# Designing a minibinder for a MarR family regulator

An arginine stands out from one helix of the target, a MarR family transcriptional regulator from Alphaproteobacteria. Around it lie other charged side chains, exposed backbone and a patch of alanines and leucines.

Target sequence: MSFDLDRFLPYRLSVAAARLSRRFAALYEAEAGLSTPEWRVLAHLAHSGAVSVRDITARVHLDKSMVSRAASRLQEAGLVRKSGNAADRRLVALELTPAGRALMARLGRIAEAFQADLLAELGPEAEALDRALAKIDQRENRD

Starting binder, 92 residues: SIEEERKLLELMKAFDKILEEALKAIEEIMEILRRLYSANSGNGGDSGKFIKEILKFVEQIYEEFEVERAIFRMRMRRFEEKLEEEEEEEDQ

Everything said here about structure and binding comes from computation rather than measurement. The binder meets the target with its second helix. Mutations always belong to the binder, and each variant is compared with the parent, the best design so far. Both chains have an R73, so target residues are marked as such.

## The middle of the binding helix

What do V67→D, R75→W and R77→Y do together? They are predicted to weaken binding sharply, and no reliable pose emerges. In the parent, V67 rests on target A99 and R75 hydrogen-bonds to the backbone of target A30 and E31. A charge against alanine, or a bulky ring beside that backbone, could be responsible.

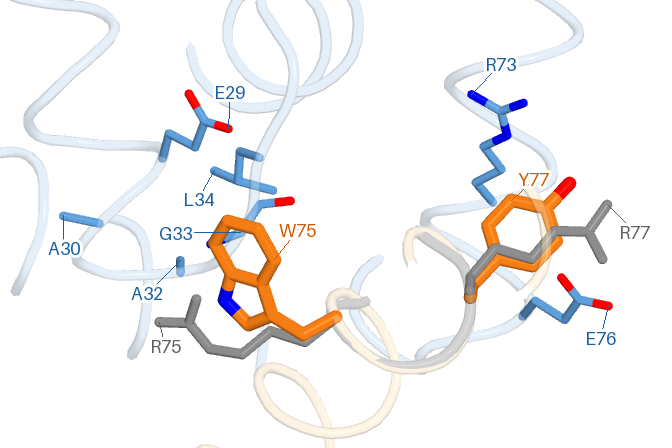
R75→W and R77→Y laid onto the parent's pose near target A30, G33, R73 and E76, with old side chains gray, new ones orange and target residues blue. In every panel, a dashed line is a polar contact in that particular model; the text goes by what most predictions agree on, which may be fewer bonds.

How about E68→S, R73→A and R78→M? Predicted binding falls steeply, again without a dependable pose. The new side chains cannot form the salt bridges from E68 to target R106 and from R78 to target E38, and alanine offers no hydrogen bond to the backbone of target E76. Any of these losses may matter.

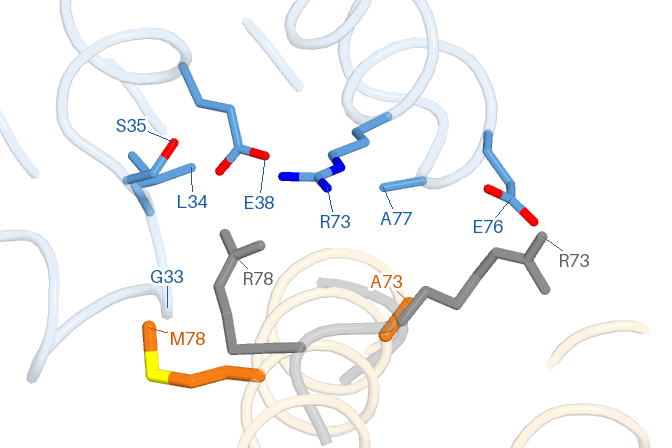
R78→M and R73→A near target G33, E38, E76 and A77.

What follows from E68→D, R75→I and R77→A? This variant is predicted to weaken binding. D68 still pairs with target R106, and A77 relieves a like-charge encounter with target R73. I75, however, gives up the backbone hydrogen bonds and only grazes target G33, a plausible cost.

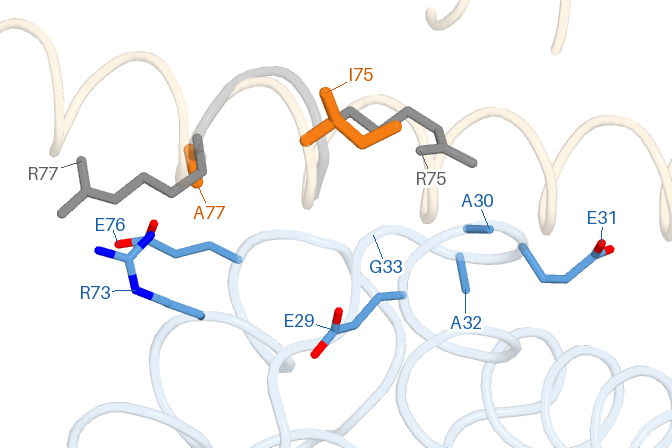
R75→I and R77→A near target A30, E31, G33 and R73.

## Around target R73 and E38

How does the binder fare with R69→Y, R77→Y and E81→D? The set is predicted to strengthen binding and becomes the parent. Y77 replaces a positive charge beside target R73 with a ring that lies against it and hydrogen-bonds to target E76. D81 keeps the salt bridge to target R73 and adds target R69. Position 69 makes no lasting contact before or after. The gain probably comes from better matching these target arginines, though no mutation is isolated.

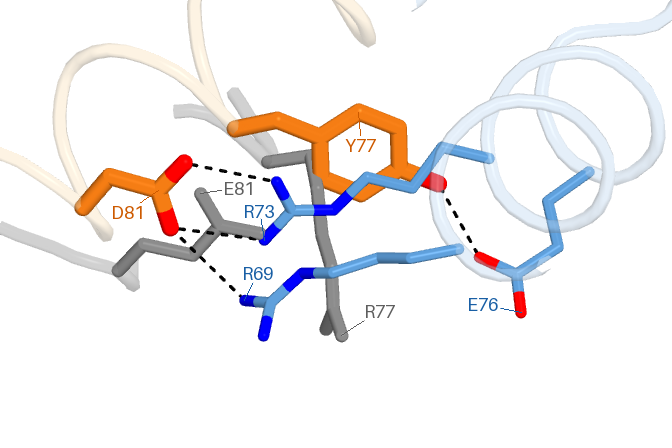
E81→D and R77→Y with target R69, R73 and E76.

What is the effect of E68→D, R78→I and D81→F? Binding is predicted to be much weaker, with no trustworthy pose. Hydrophobic side chains replace R78, which pairs with target E38, and D81, which pairs with target R69 and R73. Stranding those target charges is a likely penalty.

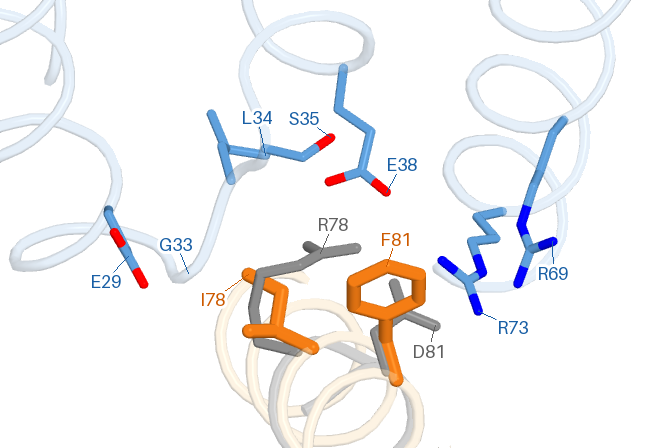
R78→I and D81→F laid onto the parent's pose near target E38, R69 and R73.

And E66→Q, E68→A and D81→L? These are predicted to weaken binding greatly. A68 and L81 lose touch with the target arginines, Q66 only brushes target A99, and Y77 loses its hydrogen bond to target E76. The result suggests that at least one of the acids at 68 and 81 matters.

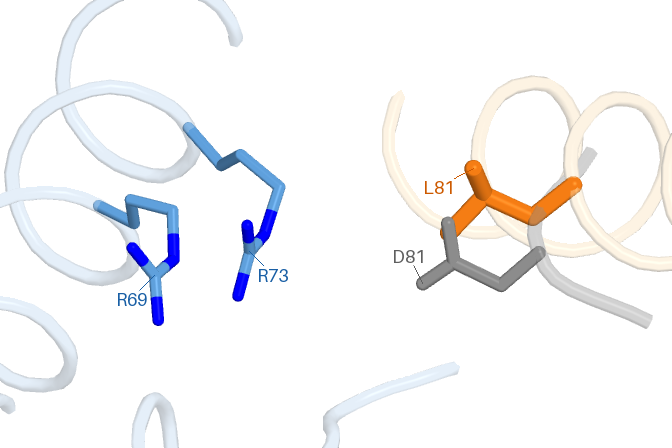
D81→L beside target R69 and R73.

## The nonpolar patch and its rim

Where do E68→D, I71→Y and R73→N lead? They bring a large predicted loss of binding, and the pose is unresolved. I71 sits against target A32 and L103, where tyrosine may be too big. Asparagine may also be too short to lie along target E76 and A77 as the binder's R73 does.

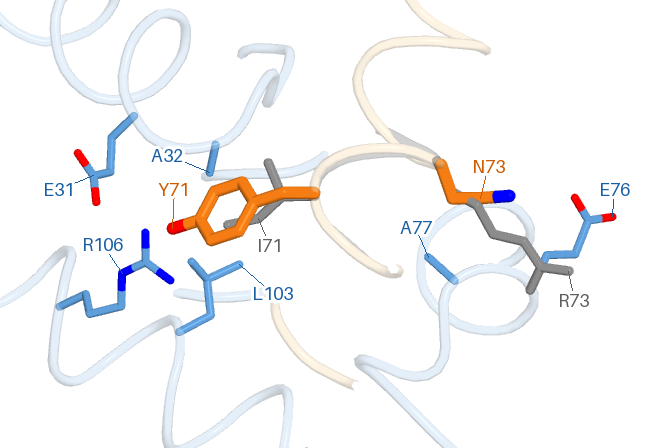
I71→Y and R73→N laid onto the parent's pose near target A32, E76, A77 and L103.

What comes of S47→E, E66→A and E89→N? Predicted binding is essentially unchanged, so the parent stays. Positions 47 and 89 make no regular contact with the target. A66 keeps only a trace of the glutamate's packing on target A99, which suggests that this contact contributes little.

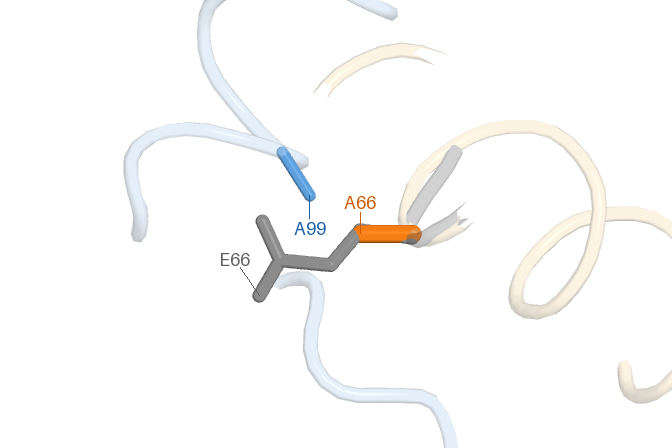
E66→A beside target A99.

What about G42→N, E66→A and R75→H? Binding is predicted to stay about level, and the parent is retained. Position 42 remains out of contact, and A66 again skims target A99. H75 trades the arginine's backbone hydrogen bonds for packing against target A32 and G33, so those bonds appear replaceable.

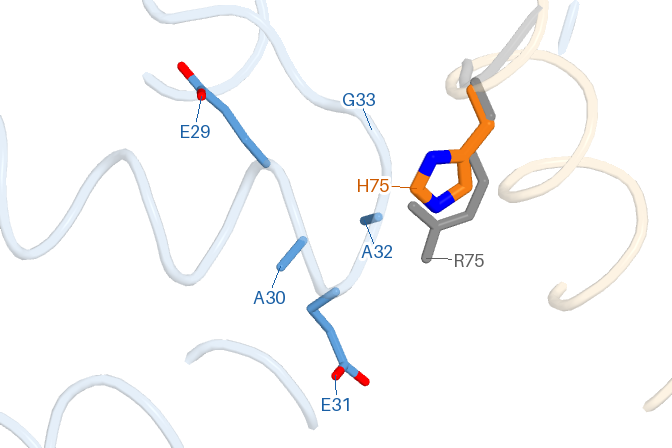
R75→H near target A30, E31, A32 and G33.

How do E66→M, M74→Y and R78→Y perform? They are predicted to weaken binding severely, leaving no credible pose. M74 nestles among target G33, L34, E38, L74 and L79, where a rigid ring may not fit. Y78 also lacks the charge needed to pair with target E38.

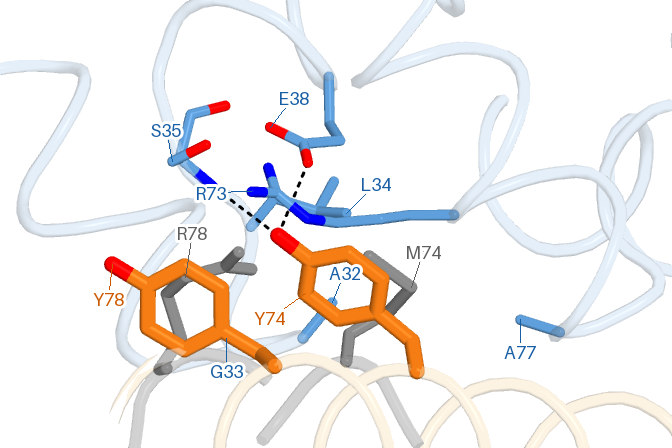
M74→Y and R78→Y near target G33, L34, E38 and R73.

What results from E66→A, R73→K and Q92→N? Stronger binding is predicted, and all three mutations carry forward. K73 still lies along target E76 and A77 but drops the backbone hydrogen bond. Since E66→A appears in earlier neutral variants and position 92 is out of contact, lysine is a reasonable suspect, although the contacts do not explain the gain.

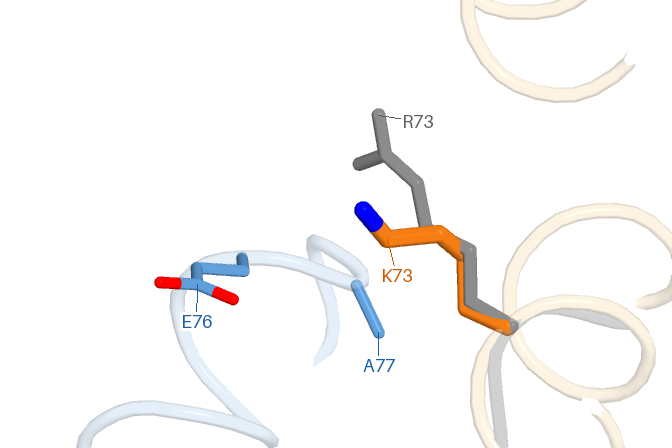
R73→K beside target E76 and A77.

## The ends and outer surface of the binding helix

What happens with F50→A, E59→L and E63→V? The combination is predicted to strengthen binding and takes over as parent. E63 has no stable contact in the outgoing parent, whereas V63 rests on target P98, a natural partner for a small hydrophobic side chain. That may outweigh I71 losing contact with target L103. Positions 50 and 59 do not engage the target, but could act through the binder's fold.

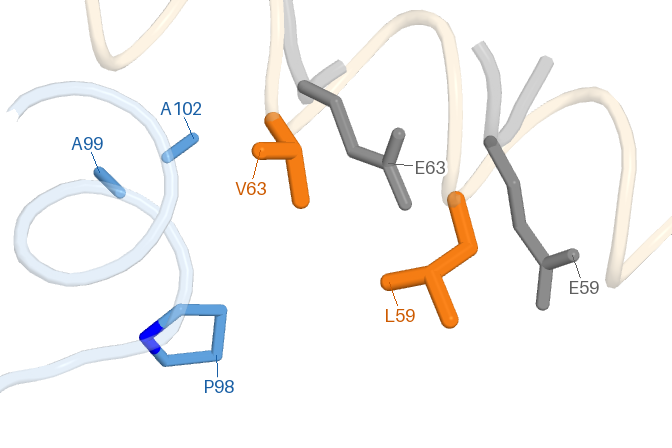
E63→V and E59→L near target P98, A99 and A102.

How do K73→Q, Y77→F and E80→H compare? Predicted binding drops heavily, and the binder cannot be placed with confidence. Phenylalanine lacks the hydroxyl that lets Y77 hydrogen-bond to target E76. The variant also removes a positive charge near that glutamate and an acid at the fringe of target R73, so the cause is uncertain.

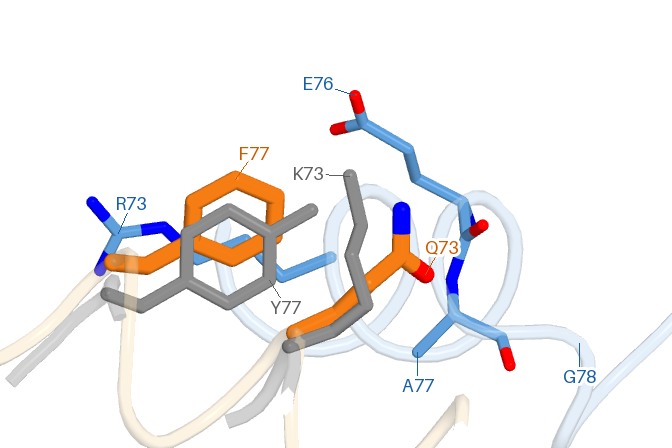
Y77→F and K73→Q laid onto the parent's pose near target R73, E76 and A77.

What do K49→R, K82→R and E86→A bring? They leave predicted binding much as it is and are not kept. None of these positions holds a contact with the target before or after, which fits the outcome.

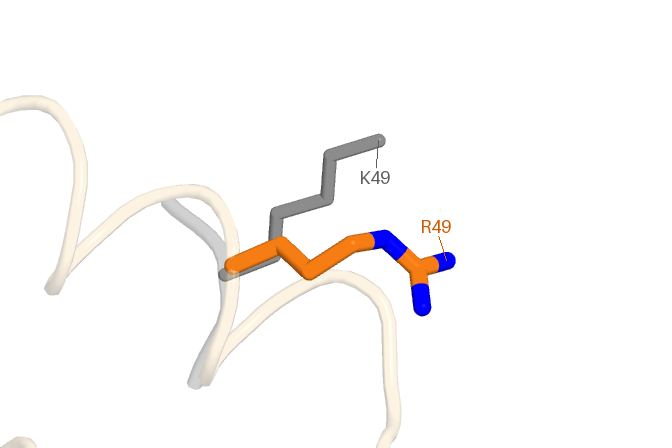
K49→R, with no target residue close enough to be drawn.

## Along the target's loop and neighboring helices

What is the outcome of A66→N, R75→S and Y77→K? Together they are predicted to weaken binding substantially. K77 puts a positive charge back beside target R73 and loses the hydrogen bond to target E76, while D81 lets go of target R69. S75 scarcely reaches target A32 and G33, providing neither arginine's hydrogen bonds nor histidine's packing. Both 75 and 77 probably contribute.

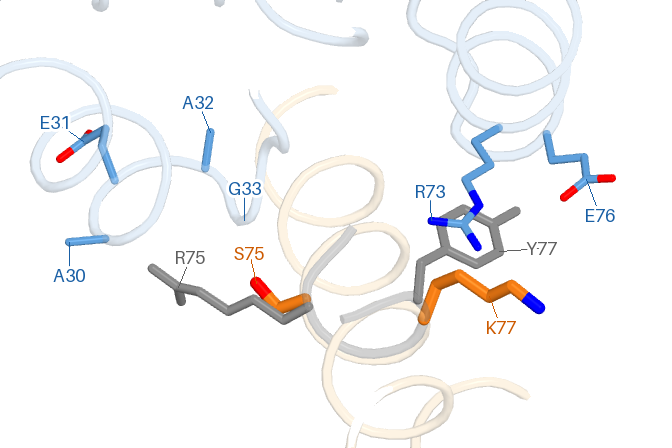
R75→S and Y77→K near target A32, G33, R73 and E76.

What of I71→Y, M74→I and D81→M? Far weaker binding is predicted, with no convincing pose. Tyrosine may crowd target A32, and branched isoleucine may not follow methionine's path along target G33, L34 and R73. M81 cannot form the aspartate's salt bridges. These effects cannot be separated.

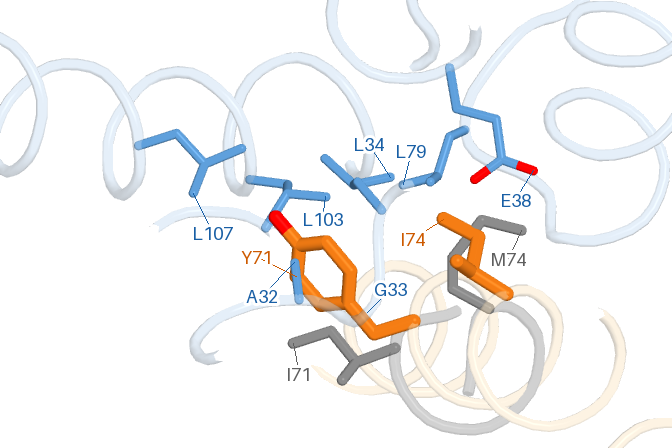
M74→I and I71→Y laid onto the parent's pose near target A32, G33, L34 and L79.

How does the design respond to A66→E, E68→Y and R75→K? The mutations are predicted to weaken binding markedly. E66 regains its packing on target A99, and K75 hydrogen-bonds to the backbone of target A30 but not E31. Y68 merely leans on target R106, and V63 slips off target P98. The lost salt bridge at 68 is a likely cause, though it is not tested alone.

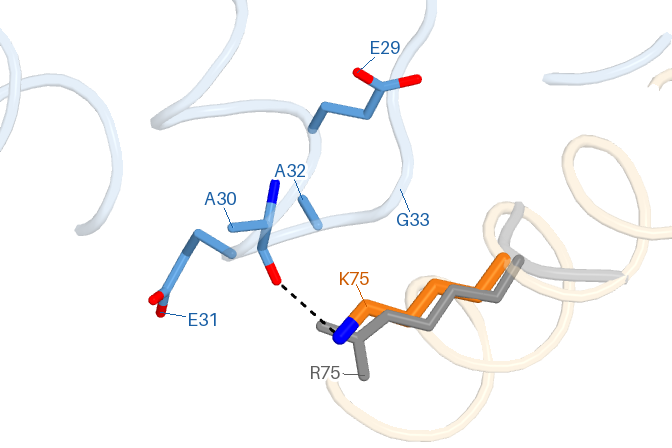
R75→K near target A30, E31, A32 and G33.

## What this target wants

The best design carries F50→A, E59→L, E63→V, E66→A, R69→Y, R73→K, R77→Y, E81→D and Q92→N. It is predicted to bind far more strongly than the starting binder, with a confidently modelled interface.

Final binder: SIEEERKLLELMKAFDKILEEALKAIEEIMEILRRLYSANSGNGGDSGKAIKEILKFVLQIYVEFAVEYAIFKMRMYRFEDKLEEEEEEEDN

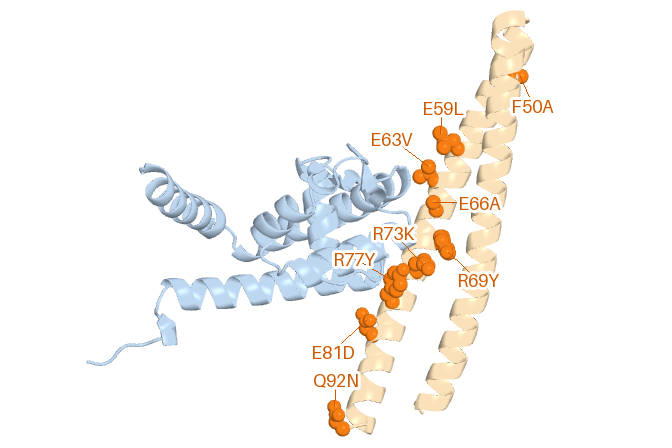
The whole final complex, with the target pale blue, the binder pale orange and side chains that differ from the start as orange spheres.

The predictions favor a helix with modest nonpolar side chains along one face: V63 on target P98, V67 on target A99, A70 on target A77 and L79, I71 on target A32, and flexible M74 along target G33 and L34.

Around these, they favor matched charges: glutamate at 68 for target R106, arginine at 78 for target E38, and aspartate at 81 for target R69 and R73. Tyrosine suits position 77, covering target R73 while hydrogen-bonding to target E76. Lysine suits 73, against target A77. Position 75 appears to accept arginine for backbone hydrogen bonds or histidine for packing, and 66 tolerates alanine.

The predictions argue against large rings at 71 and 74, a positive charge at 77, and uncharged replacements at 68, 78 and 81. Because every variant combines mutations, each of these preferences is an inference.